Interviewer: Our binder covers a patch of loops, strands and helix ends on a bacterial adenylyl-sulfate kinase. The target sequence is: MKGAPVIHIVGVCGSGKSTLARALIARGYQARQVSQEHSGVPDLWRWKRVPDALIFLDVSGEEARRRYPKLNLTDAYLLEERKRLAHARAHADCYILTDGLTPEEVARKALACLEKLGLKI

The starting nanobody, numbered sequentially rather than by an antibody scheme, is: QVQLQESGGGLVQAGGSLRLSCAASGSISSIKRLGWYRQAPGKQRELVAVIYPSYVNYADSVKGRFTISRDNAKNTVYLQMDSLRPEDTAVYYCNAVSFSSPIVQYWGQGTQVTVSS

The two are predicted to dock like this:
């Protein structure tokens, strides 16, 4: 028996990475978020384990601050995170802007993308 | 920027075995999936087997008879084909897919497999 697909999720703070990871785990994937936005290693997302697919979650600064007002997610702070995410953004198989989407809608978009990649389970 | 070189095709009697190889070279750091497709005369190209870093999938028609494997150090994918049947006769194509959106694929030139009765 082959193991379930390994999915890595990256994105800026406030983009909903952990929520998507849990939704994909519930569907049988080996999903995890990777703290690429906090790393000085440009390609941390593939360093310890190369995933079967890479998902990039994005969010506007305005929406991130609305979701997490206590985290002080200034535009300057998020710009630095986006710099650390540049390699992952260039290699993402799936890009999802989460503004205006429910967690269920984000999960549906992620699953549709994985199906197009041949990773439906 | 990725080159794929197949080898191992040929003529074999039904019930026999063949092992196909495909070496990937060039700009290979972003390749996530390697695999095999085949095309018989008059038919559309179809998936045979694919291997990701942690996931493997087979066409139903080859499950239990074919095994895909990967040597990451050599960037080479193999297809072990056992219990071959005449309906496995086709040109077999190596395929690579990169981490990207939109999807970027690479194809080899193909190798002929002929299974005689």
């Amino acid at each position: 028996m082959k193991g379930a697909p390994v999915i890595h999720i990256v994105g800026v703070c406030g983009s909903g990475k952990s929520t998507l990871a849990r939704a994909l785990i519930a569907r049988g994937y080996q999903a995890r978020q990777v703290s690429q936005e906090h790393s000085g290693v440009p390609d941390l997302w593939r360093w310890k384990r190369v995933p079967d697919a890479l998902i990039f979650l994005d969010v506007s600064g305005e929406e991130a601050r609305r979701r997490y007002p206590k985290l002080n997610l200034t535009d300057a702070y998020l710009l630095e995170e986006r710099k650390r995410l540049a390699h992952a953004r260039a290699h993402a198989d799936c890009y999802i802007l989460t503004d205006g989407l429910t967690p269920e809608e984000v999960a549906r978009k992620a699953l549709a993308c994985l199906e197009k990649l041949g990773l439906k389970i | 920027q990725v080159q794929l070189q197949e080898s191992g095709g040929g003529l074999v009697q039904a019930g026999g075995s063949l092992r196909l190889s495909c070496a990937a070279s060039g700009s290979i750091s972003s390749i996530k999936r390697l695999g095999w497709y085949r095309q018989a005369p008059g038919k559309q190209r179809e998936l045979v087997a694919v291997i990701y870093p942690s996931y493997v999938n087979y066409a139903d028609s080859v499950k239990g008879r074919f095994t895909i494997s990967r040597d990451n150090a050599k960037n080479t994918v193999y297809l072990q084909m056992d219990s071959l049947r005449p309906e496995d006769t086709a040109v077999y194509y190596c395929n690579a897919v990169s981490f990207s959106s939109p999807i970027v694929q690479y194809w080899g030139q193909g190798t002929q497999v002929t299974v005689s009765s």

What is that surface like?

Designer: It mixes nonpolar residues such as Val50, Leu54 and Leu119 with two acids, Asp52 and Asp93. All structures and binding effects here are computed and would need experimental confirmation. Each design is compared with the template, the best sequence so far.

Interviewer: Is the design with Y52G and Y55F, both in CDR2, predicted to bind more strongly?

Designer: No, it appears far weaker, with no reliable pose. Tyr52 normally lies against the target's Asp52 and Leu119 and hydrogen-bonds to its Leu117 backbone. Tyr55 covers the target's Pro5, Leu119 and Ile121. Glycine removes a whole side chain and phenylalanine just a hydroxyl, but their effects aren't separated.

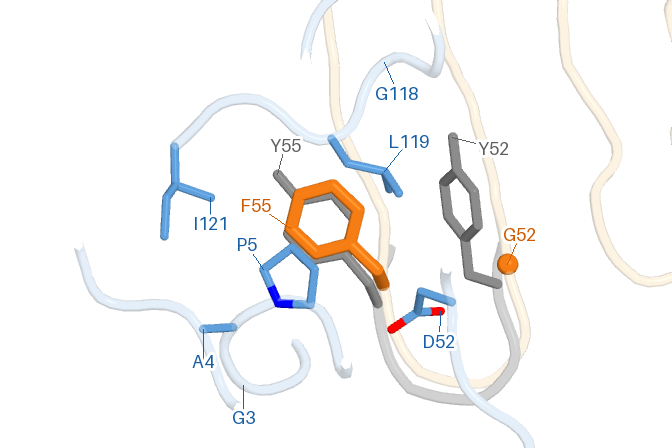
Y52G and Y55F near target Pro5, Asp52 and Leu119, with old side chains gray, new ones orange and target residues blue. These views use one predicted model apiece and draw its polar contacts as dashes; the text counts only contacts that most of the models share.

Interviewer: Do S30D in CDR1 and V56I in CDR2 sacrifice binding strength?

Designer: Yes, a great deal in the prediction. Aspartate loses Ser30's hydrogen bond to target His91, and isoleucine loses Val56's faint touch on target Lys2. The neighbouring Ser29 also releases target Arg46, which suggests CDR1 is unsettled despite some new CDR2 contacts.

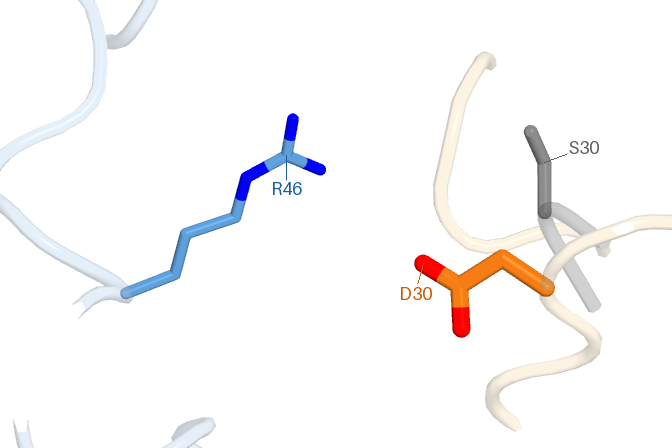
S30D near target Arg46, with the old binder laid onto the new pose.

Interviewer: Are S30H and, in CDR3, F99I tolerated without loss of affinity?

Designer: No, predicted affinity collapses, and the binder's placement is uncertain. Phe99 nestles among the target's Trp45, Val50, Pro51, Ala53, Leu54 and His91. Branched isoleucine probably can't match that flat ring, while histidine may crowd Ser30's spot.

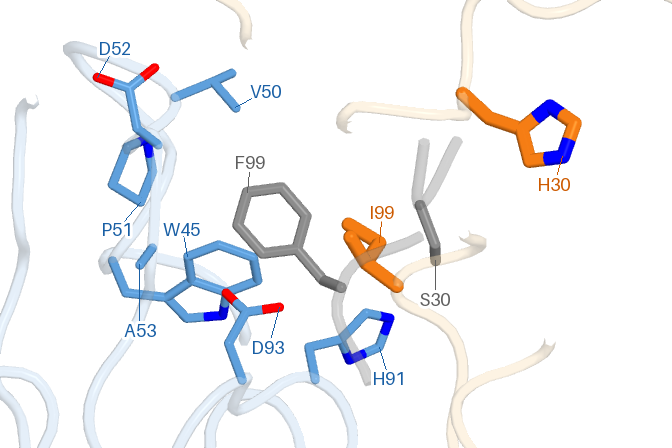
F99I and S30H with target Trp45, Val50 and His91.

Interviewer: Does F99I with S101G, also in CDR3, weaken or strengthen the grip?

Designer: It weakens the modelled grip severely, leaving no dependable pose. Ser101 ordinarily rests on target Asp93 and bonds backbone to backbone with target Ala92. Glycine could loosen that stretch, adding to the loss of the ring.

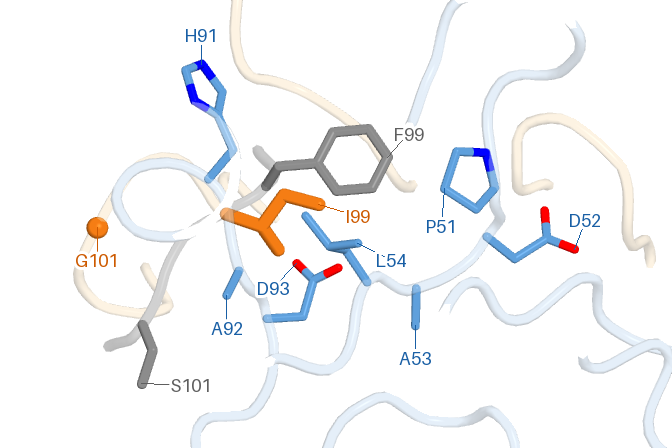
F99I and S101G with target Leu54, Ala92 and Asp93.

Interviewer: What is the net effect of Y55F with F99Y?

Designer: A large predicted loss. Phe55 keeps tyrosine's nonpolar partners, but Tyr99 retains only target Val50, and the binder shifts, shedding CDR1 contacts. I infer that the added hydroxyl fits poorly in that largely nonpolar pocket.

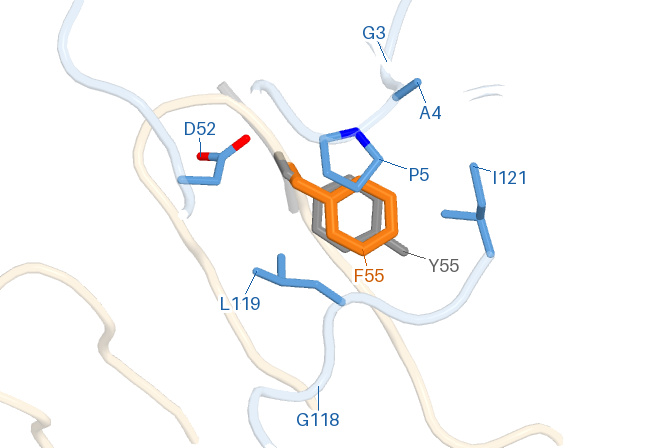
Y55F with target Pro5, Leu119 and Ile121.

Interviewer: Is Y52L with Y55F predicted to bind more strongly?

Designer: No, much more weakly. Both new side chains keep their packing partners, but leucine has no hydroxyl to bond with the target's Leu117 backbone, and CDR1 contacts slip. Nonpolar bulk alone may be insufficient at binder position 52.

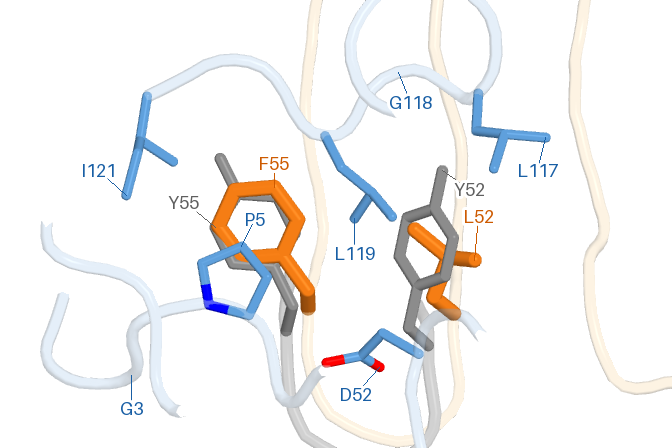
Y52L and Y55F with target Asp52, Leu117 and Leu119.

Interviewer: Does Y52L with I103G, in CDR3, sacrifice strength?

Designer: Yes, the computed loss is heavy, and no clear pose emerges. Tyr52 and Ile103 both engage target Leu117, through its backbone and by packing respectively, so this pair plausibly removes two holds on one residue.

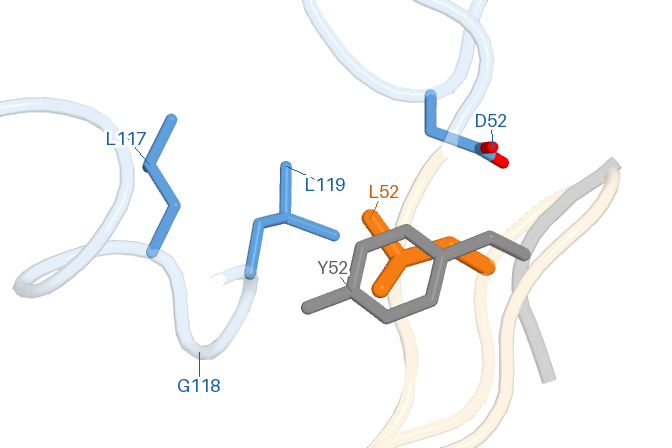
Y52L with target Asp52, Leu117 and Leu119.

Interviewer: Are Y52L and F99M tolerated?

Designer: No, expected affinity plunges, and the complex is poorly defined. Both replacements are hydrophobic, but flexible chains may not reproduce the broad, rigid faces of the two rings.

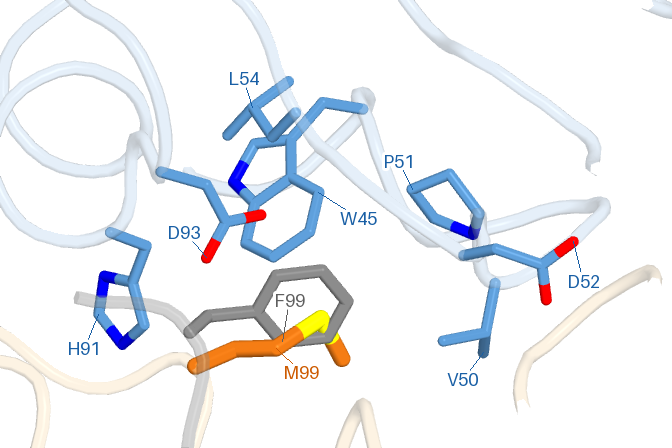
F99M near target Trp45, Val50 and Leu54, with the variant laid onto the earlier pose.

Interviewer: Do S54R in CDR2 and S101D weaken or strengthen the grip?

Designer: They weaken it greatly in the model, which cannot settle on a pose. Ser54 sits against target Val6, its backbone bonded to target Asp52, and arginine may be too large there. Asp101 would put like charge beside target Asp93.

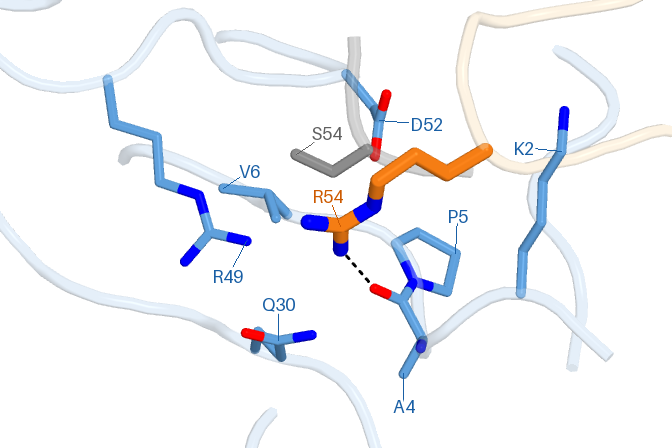
S54R with target Val6, Arg49 and Asp52.

Interviewer: What is the net effect of K32Q, in CDR1, with S101G?

Designer: A steep predicted loss, without a trustworthy pose. Lys32 forms a salt bridge with target Asp93, which neutral glutamine cannot do. Glycine removes another side chain touching that same acid, so either could be responsible.

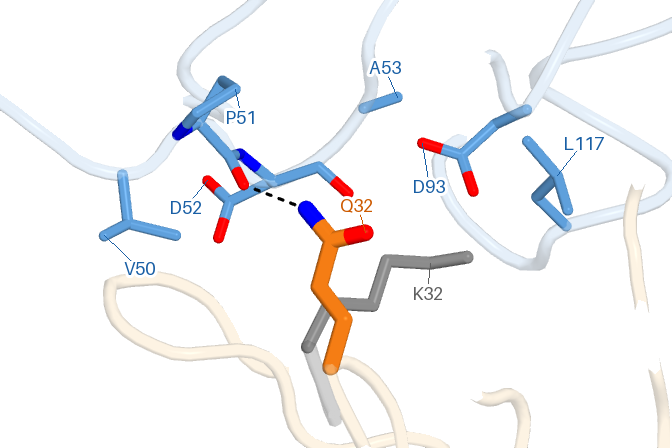
K32Q with target Asp52 and Asp93.

Interviewer: Is S54A with Y58R, both in CDR2, predicted to bind more strongly?

Designer: Yes, it appears stronger and becomes the template. Ala54 keeps serine's contact with target Val6 and the backbone bond to target Asp52. Pro53 now also touches target Pro51, and Tyr55's backbone bonds to target Asp52. A methyl group may suit the valine better than a hydroxyl does. Neither Tyr58 nor Arg58 makes steady contact, so any contribution there is unexplained.

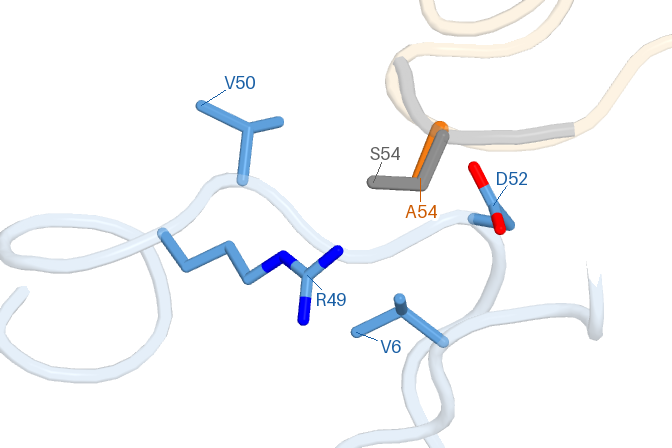
S54A with target Val6 and Asp52.

Interviewer: Does A54S with S101G sacrifice strength?

Designer: Yes, predicted strength falls. Serine keeps the backbone bond but leaves target Val6. Gly101 loses its hold on target Ala92 and Asp93, and Phe99 slips from target Trp45 and Val50. With both changed, alanine's own worth stays uncertain.

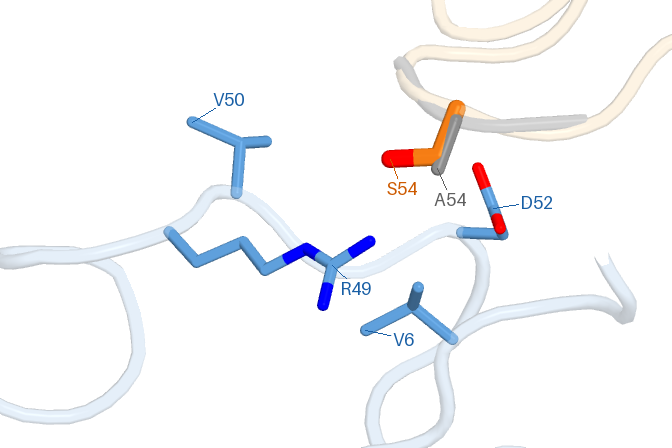
A54S with target Val6 and Asp52.

Interviewer: Are S30R and Y52V tolerated?

Designer: No, modelled affinity drops sharply, with no convincing placement. Valine lacks Tyr52's reach and hydrogen bond, and arginine is much bulkier than the serine meeting target His91.

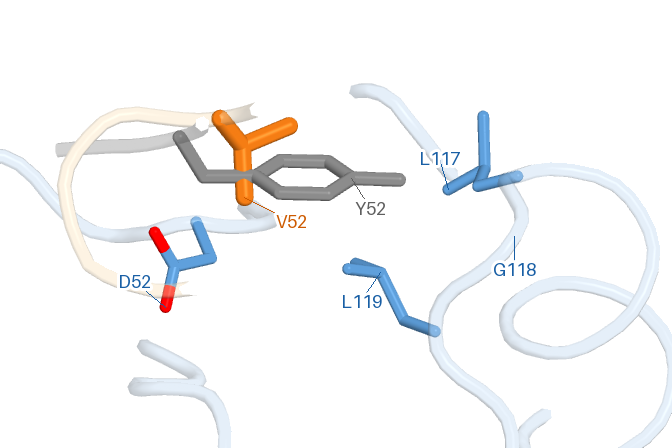
Y52V with target Asp52, Leu117 and Leu119.

Interviewer: Do K32Y and, in CDR2, P53I weaken or strengthen the grip?

Designer: The predicted grip is far weaker and the pose unresolved. Tyrosine gives up the charge paired with target Asp93. Pro53 fits against the target's Val50, Pro51 and Asp52, and isoleucine may disturb the turn that proline stiffens.

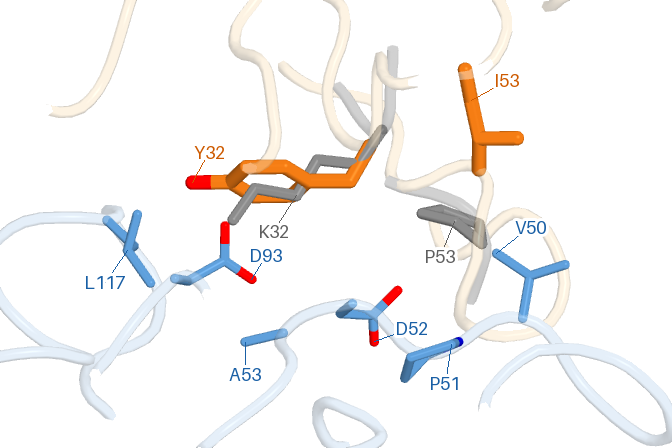
K32Y and P53I near target Val50, Asp52 and Asp93, with the variant laid onto the earlier pose.

Interviewer: What is the net effect of Y55W with S98R, in CDR3?

Designer: A predicted gain, making this the template. Trp55 covers the same target residues as the template's tyrosine, namely Gly3, Ala4, Pro5, Leu119 and Ile121, though the backbone bond to target Asp52 goes. Its larger ring may cover them more fully. Arg98, like serine, only grazes target Asp93, but could add electrostatic attraction. The contacts don't establish which replacement helps.

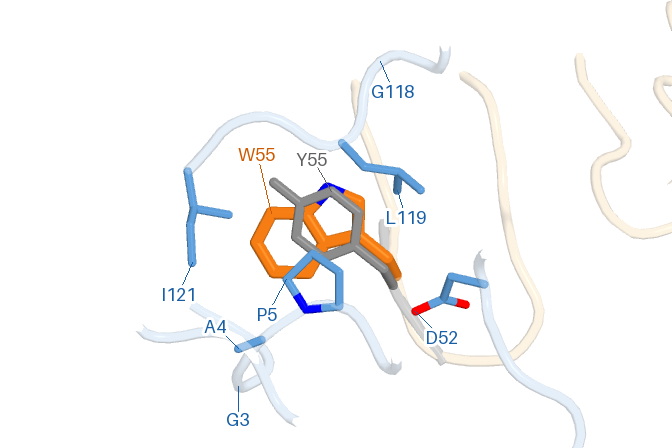
Y55W with target Gly3, Pro5, Leu119 and Ile121.

Interviewer: Is S29Y in CDR1 with S100Y in CDR3 predicted to bind more strongly?

Designer: No, far more weakly. Tyr29 loses serine's backbone bond to target Arg46. Tyr100 trades a backbone bond to target Asp93 for packing on the target's Ala90, His91 and Ala92. Phe99 loses part of its pocket, so the added bulk may displace it.

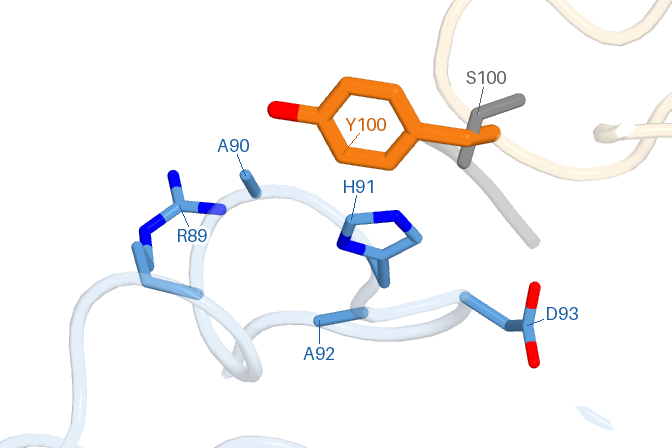
S100Y with target Ala90, His91, Ala92 and Asp93.

Interviewer: Do Y52D and S100R sacrifice strength?

Designer: Yes, the expected loss is large, and the binder finds no definite position. Aspartate swaps Tyr52's ring for a negative charge near the target's own Asp52. Arginine might attract target Asp93, but may not fit where serine does.

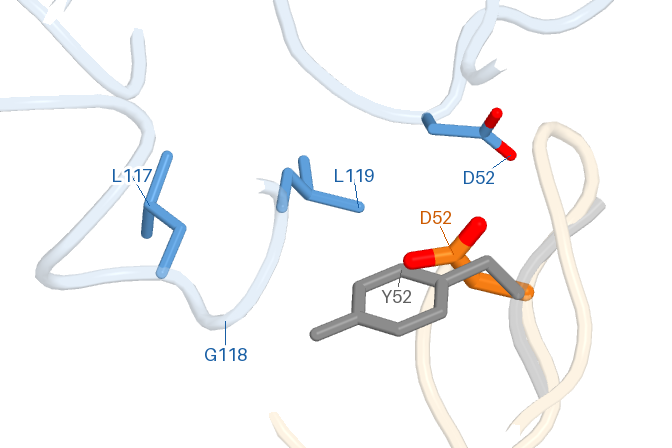
Y52D near target Asp52 and Leu119, with the variant laid onto the earlier pose.

Interviewer: Are W55I and S100Y tolerated?

Designer: No, much of the predicted affinity goes. The binder moves, with Ile55 meeting target Asp99 and Tyr100 meeting target Glu63 and Arg67. Losing the broad ring while crowding CDR3 probably undermines the original fit.

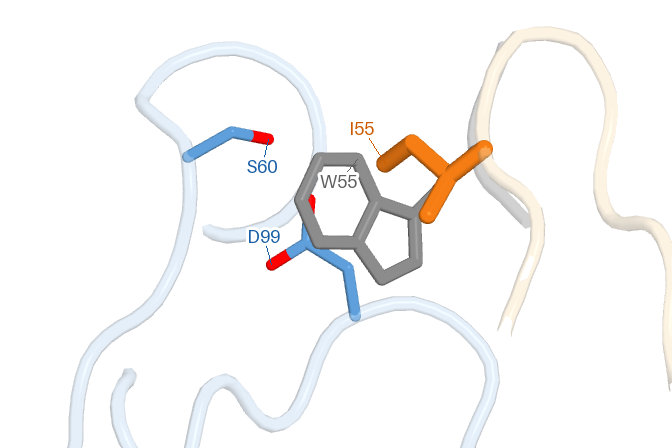
W55I near target Ser60 and Asp99, with the old binder laid onto the new pose.

Interviewer: Do P53R and S100M weaken or strengthen the grip?

Designer: They weaken the computed grip drastically, and no credible pose remains. Long chains replace compact residues beside the target's Val50 and Asp93, where space is presumably limited.

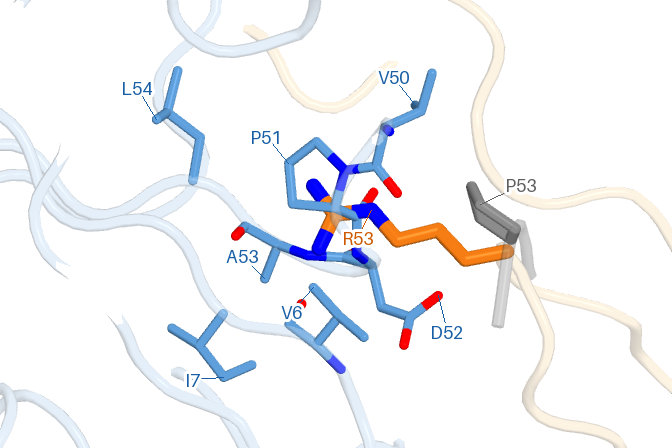
P53R near target Val50, Pro51 and Asp52, with the variant laid onto the earlier pose.

Interviewer: Which design comes out best?

Designer: The template carrying S54A, Y55W, Y58R and S98R, predicted to bind far better than the start, with a well-defined interface: QVQLQESGGGLVQAGGSLRLSCAASGSISSIKRLGWYRQAPGKQRELVAVIYPAWVNRADSVKGRFTISRDNAKNTVYLQMDSLRPEDTAVYYCNAVRFSSPIVQYWGQGTQVTVSS

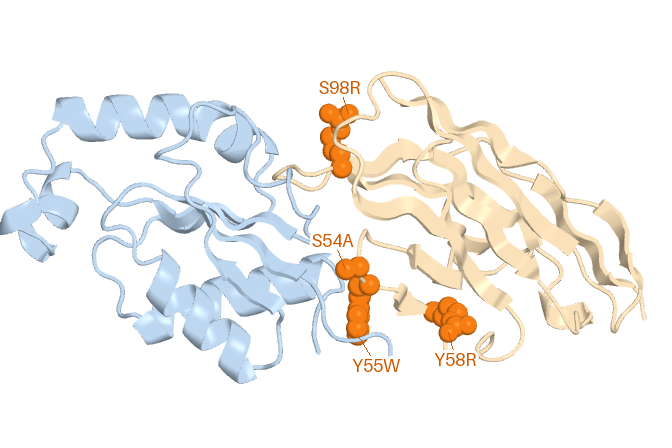
The whole final complex, target pale blue and binder pale orange, with side chains that differ from the start as orange spheres.

Interviewer: What does this target want from a binder?

Designer: The predictions favor three aromatic anchors: Phe99 in the pocket around target Val50 and Leu54, Tyr52 bonding to the target's Leu117 backbone, and Trp55 across target Pro5, Leu119 and Ile121. They favor positive Lys32 against target Asp93, nonpolar Ile103 against target Leu117, and compact Pro53 and Ala54 in CDR2. Small serines at binder positions 29, 30, 100 and 101 support hydrogen bonds, mostly through the backbone. Arg58 and Arg98 accompany the gains without a clear role.

Every replacement here comes paired, so individual preferences are inferences. Still, the predictions argue against nonaromatic anchors, a hydroxyl on Phe99, acids facing the target's aspartates, glycine at binder position 101, and bulk where small residues sit close to the target.